Changes to a minibinder against a MerR family transcriptional regulator

The target was a transcriptional regulator of the MerR family.

Target sequence: MTSGPEWTIAQIADEFGVTHRTIRHYEDLGLVSPERRGTQRIFHRRDRTRLKLILRGKRLGFPLEEIRTIVDLFDAPRGRRAQLEYVLDQIDARRTDLEQRLKDVQDAIAELGDFERSCRADLDRLAPPRP

Starting binder sequence: MSERERRISKEAYRAYVSIVRGARDPRDLIRRAREGYRIAKRMLREAGDEELIELIEWNRRMLERAGDDPELLKFYIDLAEIGLDGLERE

Here is the predicted structure of the unmutated complex.
Amino acid sequence: MTSGPEWTIAQIADEFGVTHRTIRHYEDLGLVSPERRGTQRIFHRRDRTRLKLILRGKRLGFPLEEIRTIVDLFDAPRGRRAQLEYVLDQIDARRTDLEQRLKDVQDAIAELGDFERSCRADLDRLAPPRP
Amino acid sequence: MSERERRISKEAYRAYVSIVRGARDPRDLIRRAREGYRIAKRMLREAGDEELIELIEWNRRMLERAGDDPELLKFYIDLAEIGLDGLERE
Repeated sequence: MTSGPEWTIAQIADEFGVTHRTIRHYEDLGLVSPERRGTQRIFHRRDRTRLKLILRGKRLGFPLEEIRTIVDLFDAPRGRRAQLEYVLDQIDARRTDLEQRLKDVQDAIAELGDFERSCRADLDRLAPPRP
Repeated sequence: MSERERRISKEAYRAYVSIVRGARDPRDLIRRAREGYRIAKRMLREAGDEELIELIEWNRRMLERAGDDPELLKFYIDLAEIGLDGLERE
């Protein structure tokens, strides 16, 4: 059941802006499993979608191991209840942590704004009037 | 699990993915995720497929928490889609 669009490793590398070495590394880690057709690797829709998820997950700050685990869980969802619950809880915790970091950055920016206003007020008291 | 129950489960999951994939913007996506979950859950309870109910419920929750973050929304939609591919192989 391999009907549908197919991609070579070169096409996949070009589409996602990654090296052939990176794609082979992901294959070695079990992140993608292209069909072997003679001497070539043929990537199907599933392989392309998995790679897209891996790269997006990396950009979002997830470790590759966590990305692999959650993608595998969705790709073969039955018979893995305890592992599913654990991984989903870990993903929830990761997102909560990222949201808190965003809040902290926003708060830090606001604090710098307050400090800047204070410094400018002090400067006005110490410097000659500007022309 | 019977063949009938497997067919119902695949149909339920496919319905969820189809509804979510049709979204035009983040607010529409959240609305669709809630509706899709409600529909799929009813079908999956008939099939007794509690594991798929949990998976879809988690996906809905993550879509809601993503708000209007396009990269997170795309990530969780793609996750749901890979799950459909997995079920179709059964």

All structures and binding effects described here were predicted by computation, and none was measured in an experiment.

Trial 1 applied E51N+L52E+K74I+I82L to the starting binder, the first parent. Binder E51 had touched target R78, G79 and R81, L52 had met target P77, K74 target R56, and I82 target T49, R50, L53 and D75. Predicted affinity turned out about the same, and the parent was kept. N51 only grazed target G79 and E52 had no steady partner, while I74 stayed on target R56 and L82 added target V71. Gains and losses may have cancelled.

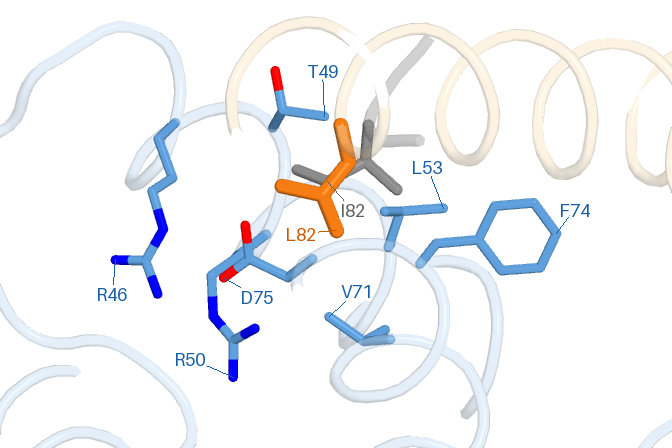
I82L, with the old side chain gray, the new one orange and target residues, including T49, L53 and V71, blue. Each close-up shows one of several predicted models, with close polar atoms joined by dashes; the description keeps to bonds found in a majority of the models.

Trial 2 was M1F+Y13E+R65Q+I82V. Binder M1 and Y13 had brushed target R78 and F74, respectively, and I82 had lain against target L53 and its neighbors. R65 had packed against target R95, hydrogen-bonded to T96 and formed a salt bridge with E99. With these changes in place, the target was predicted to be engaged far worse than by the parent. No reliable binding arrangement emerged, and the loss could not be assigned to one change.

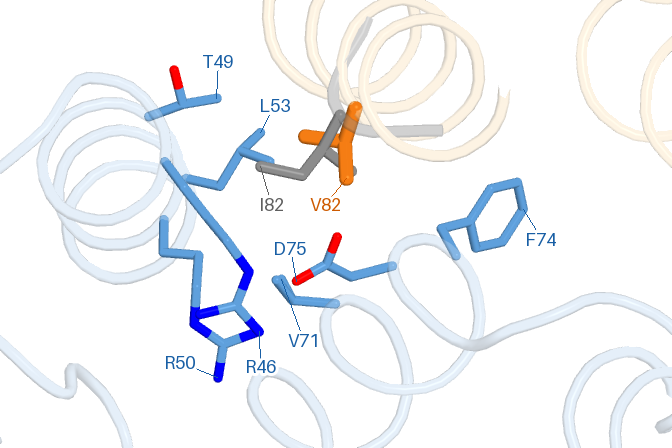
I82V beside target T49, R50, L53 and D75.

Trial 3 tested Y13H, in the binder's first helix, where the tyrosine had only grazed target F74. The variant's modelled hold on the target was weaker. H13 made no lasting contact, and binder L79 lost its packing against target V71. The tyrosine may have helped position the binding helices, since its own contact explained little.

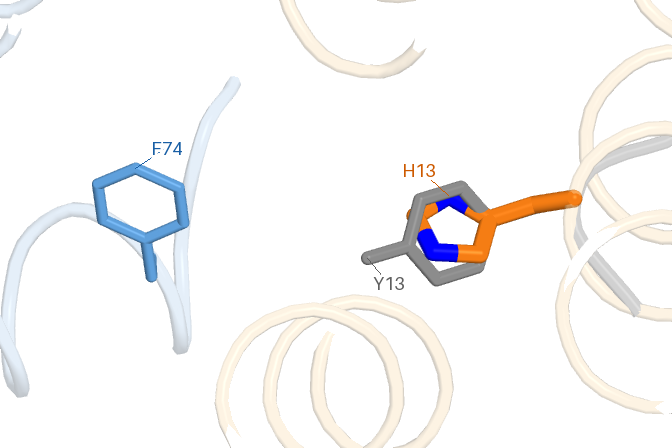
Y13H near target F74.

Trial 4 combined Y13H+R65K+A66V+F75Y. Binder Y13 and A66 had brushed target F74 and R95, respectively, R65 had reached target R95, T96 and E99, and F75 had rested on target L53, R56, G57 and L60. Computed affinity came out far lower, and the binder could not be placed with confidence. A hydroxyl might fit poorly in the snug site around F75, but Y13H had already been unfavorable alone, and the other changes were not separated.

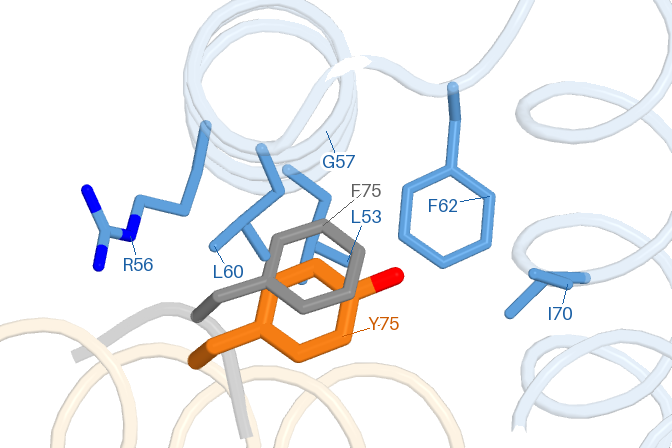
F75Y among target L53, R56, G57 and L60.

Trial 5 isolated I82V, in the binder's fourth helix, where isoleucine had touched target T49, R50, L53 and D75. With valine there, predicted engagement was worse than the parent's. The binding arrangement was uncertain. Valine is one carbon smaller, and leucine had been tolerated within trial 1, so this site probably needed the larger aliphatic volume.

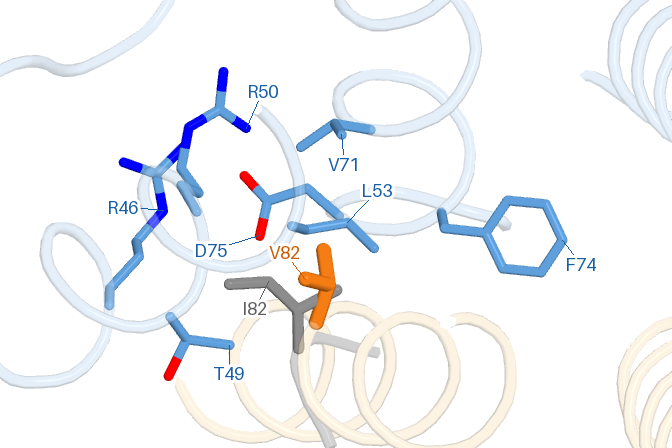
I82V with target T49, R50, L53, V71 and D75 around it.

Trial 6 made E51W in the binder's third helix. The glutamate had packed against target R78 and R81 and hydrogen-bonded to the backbone of target G79 and R81. The binder's hold was predicted to weaken. No dependable pose was found, but a bulky, uncharged ring plausibly suited this arginine-rich stretch less than an acid did.

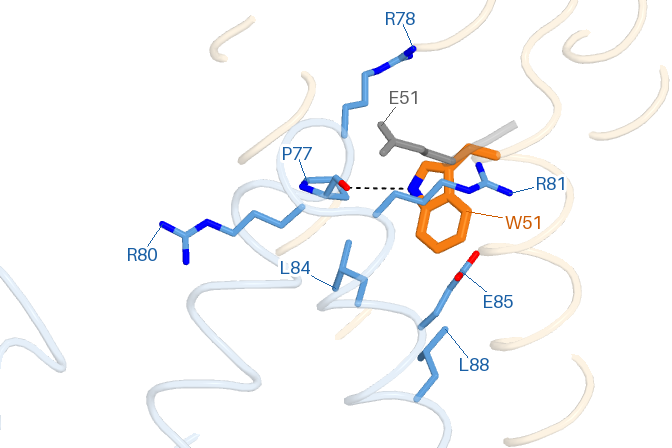
E51W near target P77, R78, R80 and R81.

Trial 7 was E71Y, replacing a binder glutamate that had formed salt bridges with target R56 and R59. Predicted affinity turned out far lower. The variant had no trustworthy placement, and the likeliest cause was the loss of charge pairing, which a neutral tyrosine cannot supply.

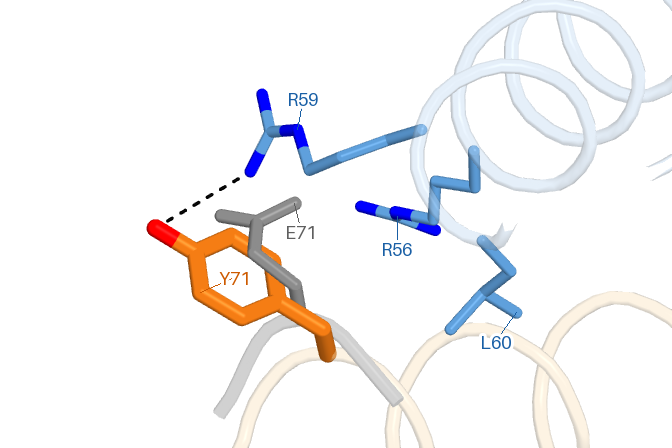
E71Y beside target R56, R59 and L60.

Trial 8 introduced E54Y+M62Q+K74E+D78I. Binder E54 had paired with target R81 while lying near the like-charged E85, and M62 had grazed target D92. K74 had lain against target R56, also positive, and D78 had formed salt bridges with target K52 and R56 while touching L53. With these changes, the target was predicted to be engaged better, and the variant became the parent.

Y54 packed along target L84, E85 and L88 and hydrogen-bonded to D89, while Q62 hydrogen-bonded to target D92. E74 stayed against target R56, and I78 rested on target K52 and L53. Relief of two charge repulsions and added nonpolar packing probably outweighed the lost salt bridges, though no single change could be credited.

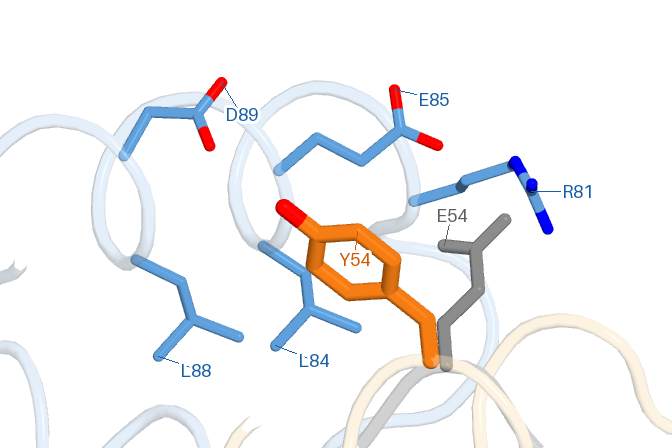
E54Y alongside target R81, L84, E85, L88 and D89.

Trial 9 tested Y76I, where the binder's tyrosine had made only glancing contact with target F62 and R95. The modelled hold was stronger, and the change was carried into the parent. I76 had no steady target contact. Elsewhere, binder Q62 gained a hydrogen bond to target R95, and Y54 took over from E51 in packing against target R81 while losing its bond to target D89. The benefit seemed indirect, perhaps a small resettling of the helices.

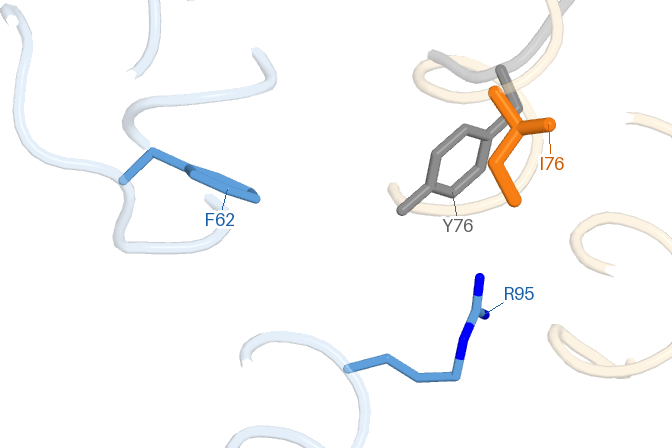
Y76I near target F62 and R95.

Trial 10 made R21E, reversing a binder charge that had sat near target K52. Computed affinity was essentially unchanged, and the parent stayed. E21 found no steady partner, and binder L52 slipped off target P77. The position was probably too peripheral for its charge to matter much.

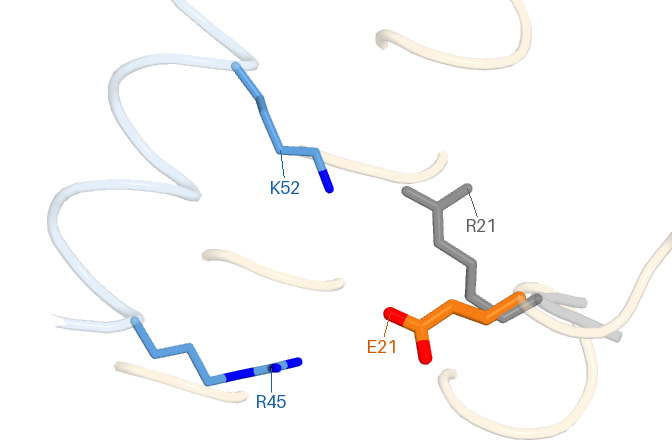
R21E near target R45 and K52.

Trial 11 was L72A. In the parent, this leucine had packed against target R95. With alanine in place, predicted engagement was far worse. A72 no longer held any target contact, and the hydrogen bond from binder Q62 to target R95 disappeared. A methyl group was probably too short to reach the arginine's aliphatic stem.

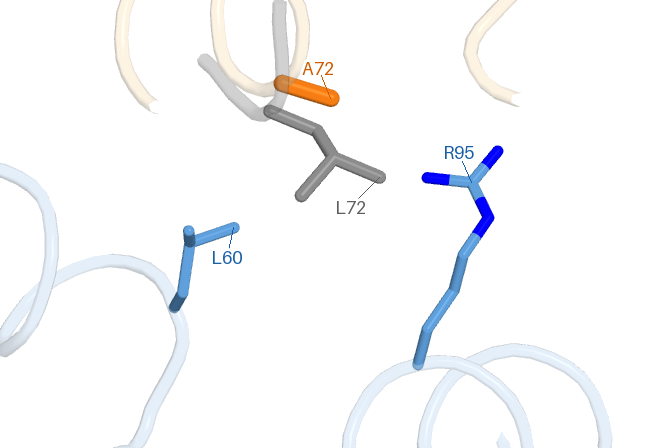
L72A with target L60 and R95.

Trial 12 tested E50M, at a binder residue that had just skimmed target R81. The variant's computed hold was weaker. M50 made no steady contact, binder Y54 left target L88, W58 shifted from target I91 toward L84 and V87, and Q62 lost its bond to target R95. The third helix appeared to sit differently, though the contacts did not show why.

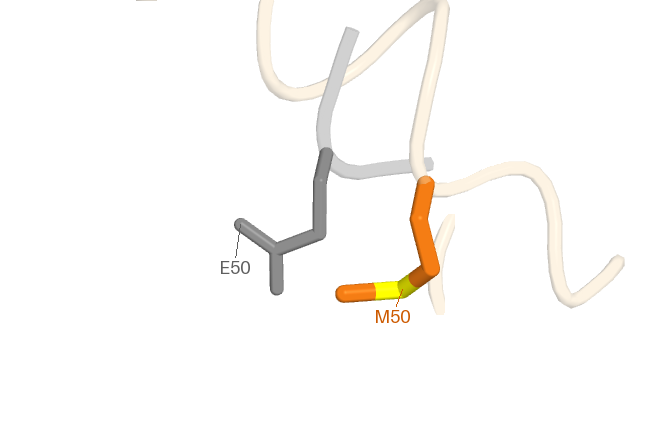
E50M, with no target residue near enough to be drawn.

Trial 13 made L72E, again at the binder leucine that had rested on target R95. Predicted affinity turned out far lower. No reliable complex was obtained. Although glutamate can pair with arginine, this result and L72A together suggested that the position needed nonpolar bulk more than an opposite charge.

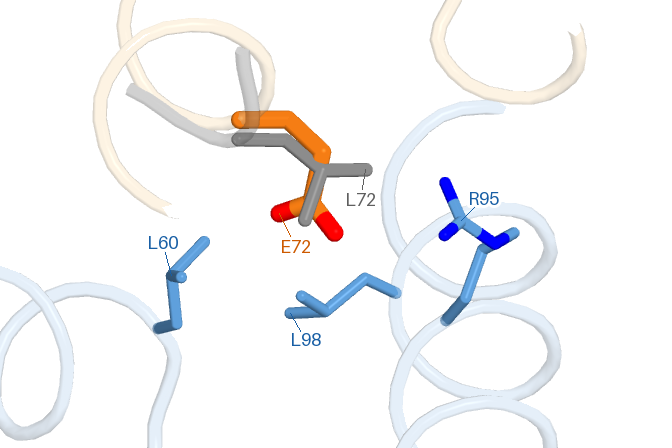
L72E, overlaid on the parent's pose, with target L60, R95 and L98.

Trial 14 was W58F. The binder's tryptophan had lain against target F74, L88 and I91. With phenylalanine there, the target was predicted to be engaged less well. F58 kept target F74 and L88 but lost I91, so the smaller ring apparently could not span this hydrophobic patch.

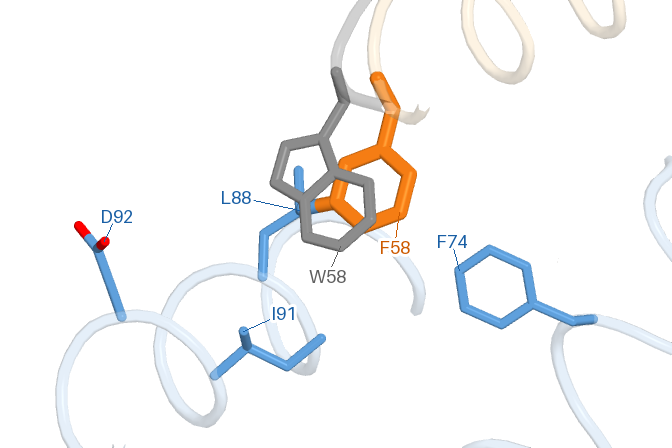
W58F among target F74, L88, I91 and D92.

Trial 15 combined R21W+E51W+E74R+L87M. Binder R21 had been near target K52, E51 had touched target R78 and G79, and L87 had met target P77. In this parent, E74 had paired with target K52 and lain against R56. The modelled hold was far weaker, and the binder's position was uncertain. E51W had been unfavorable alone, and an arginine facing target K52 and R56 may have added repulsion.

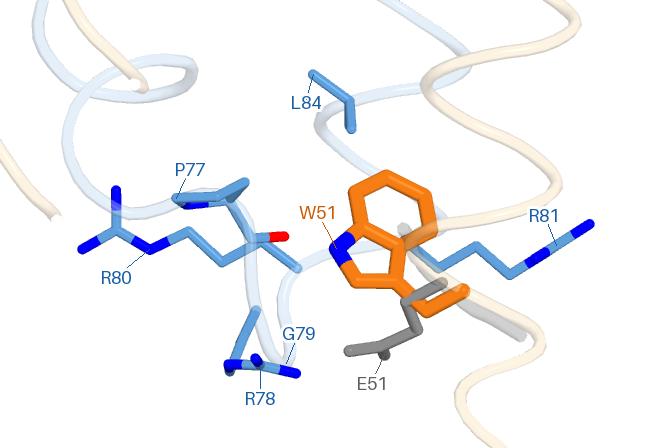
E51W, overlaid on the parent's pose, near target R78, G79, R80 and R81.

Trial 16 introduced L52I+I78V+R89E+E90G. Binder L52 had touched target P77 and R78, and I78 target K52 and L53. R89 had paired with target D75 while close to target R46, and E90 had paired with target R78. Computed affinity came out far lower. I52 kept only target R78, V78 retained both partners, E89 switched its salt bridge to target R46, and G90 made no steady contact. Binder L55 also lost target F74, and I82 moved from target L53 to T49 and R50. Lost charge pairs and disturbed packing may both have contributed.

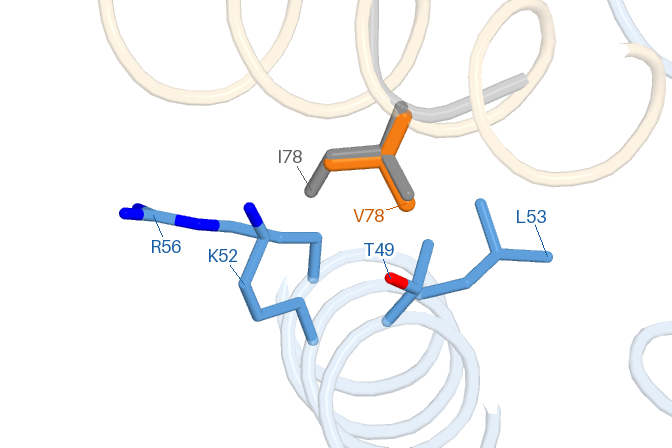
I78V beside target T49, K52, L53 and R56.

Trial 17 tested L72Y, replacing the binder leucine that had packed against target R95. With tyrosine in place, predicted engagement was better than the parent's, and the change was kept. Y72 touched both target L60 and R95. Binder L55 gained target L88, and W58 and R65 hydrogen-bonded to target D92 and T96, respectively, although Q62 lost target R95 and L52 lost target P77. The ring probably spanned a gap that leucine only partly filled, consistent with the results for alanine and glutamate.

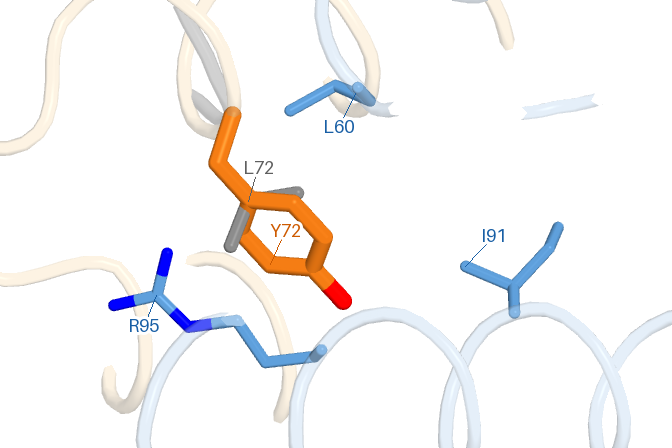
L72Y with target L60, I91 and R95.

The best design overall came from trial 17 and carried E54Y+M62Q+L72Y+K74E+Y76I+D78I. It was predicted to bind far better than the starting binder, and its interface was modelled with confidence.

Final binder sequence: MSERERRISKEAYRAYVSIVRGARDPRDLIRRAREGYRIAKRMLREAGDEELIYLIEWNRRQLERAGDDPEYLEFIIILAEIGLDGLERE

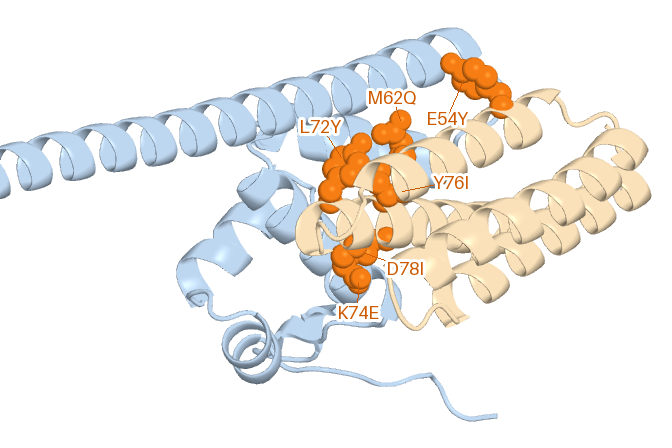
The final complex, with the target pale blue, the binder pale orange and the side chains that differ from the start as orange spheres.

The predictions favored a large nonpolar surface on the binder's third and fourth helices. L55 and W58 shared target F74 and L88, with tryptophan also reaching I91, while F75, L79 and I82 gathered around target L53. Binder position 72 did best with an aromatic ring spanning target L60 and R95. Y54, Q62, E74 and I78 were favored as a group, and isoleucine was preferred to tyrosine at 76 without steadily touching the target.

Around that surface, the predictions favored complementary charges: binder E71 against target R56 and R59, binder D49, E51 and E90 by the target's R78 loop, and binder R65 and R89 against target E99 and D75, respectively. They argued against smaller side chains at binder positions 58, 72 and 82, an acid at 72, and aromatic replacements for E51 or E71. They also disfavored Y13H and E50M, so a residue with little target contact was not necessarily free to change.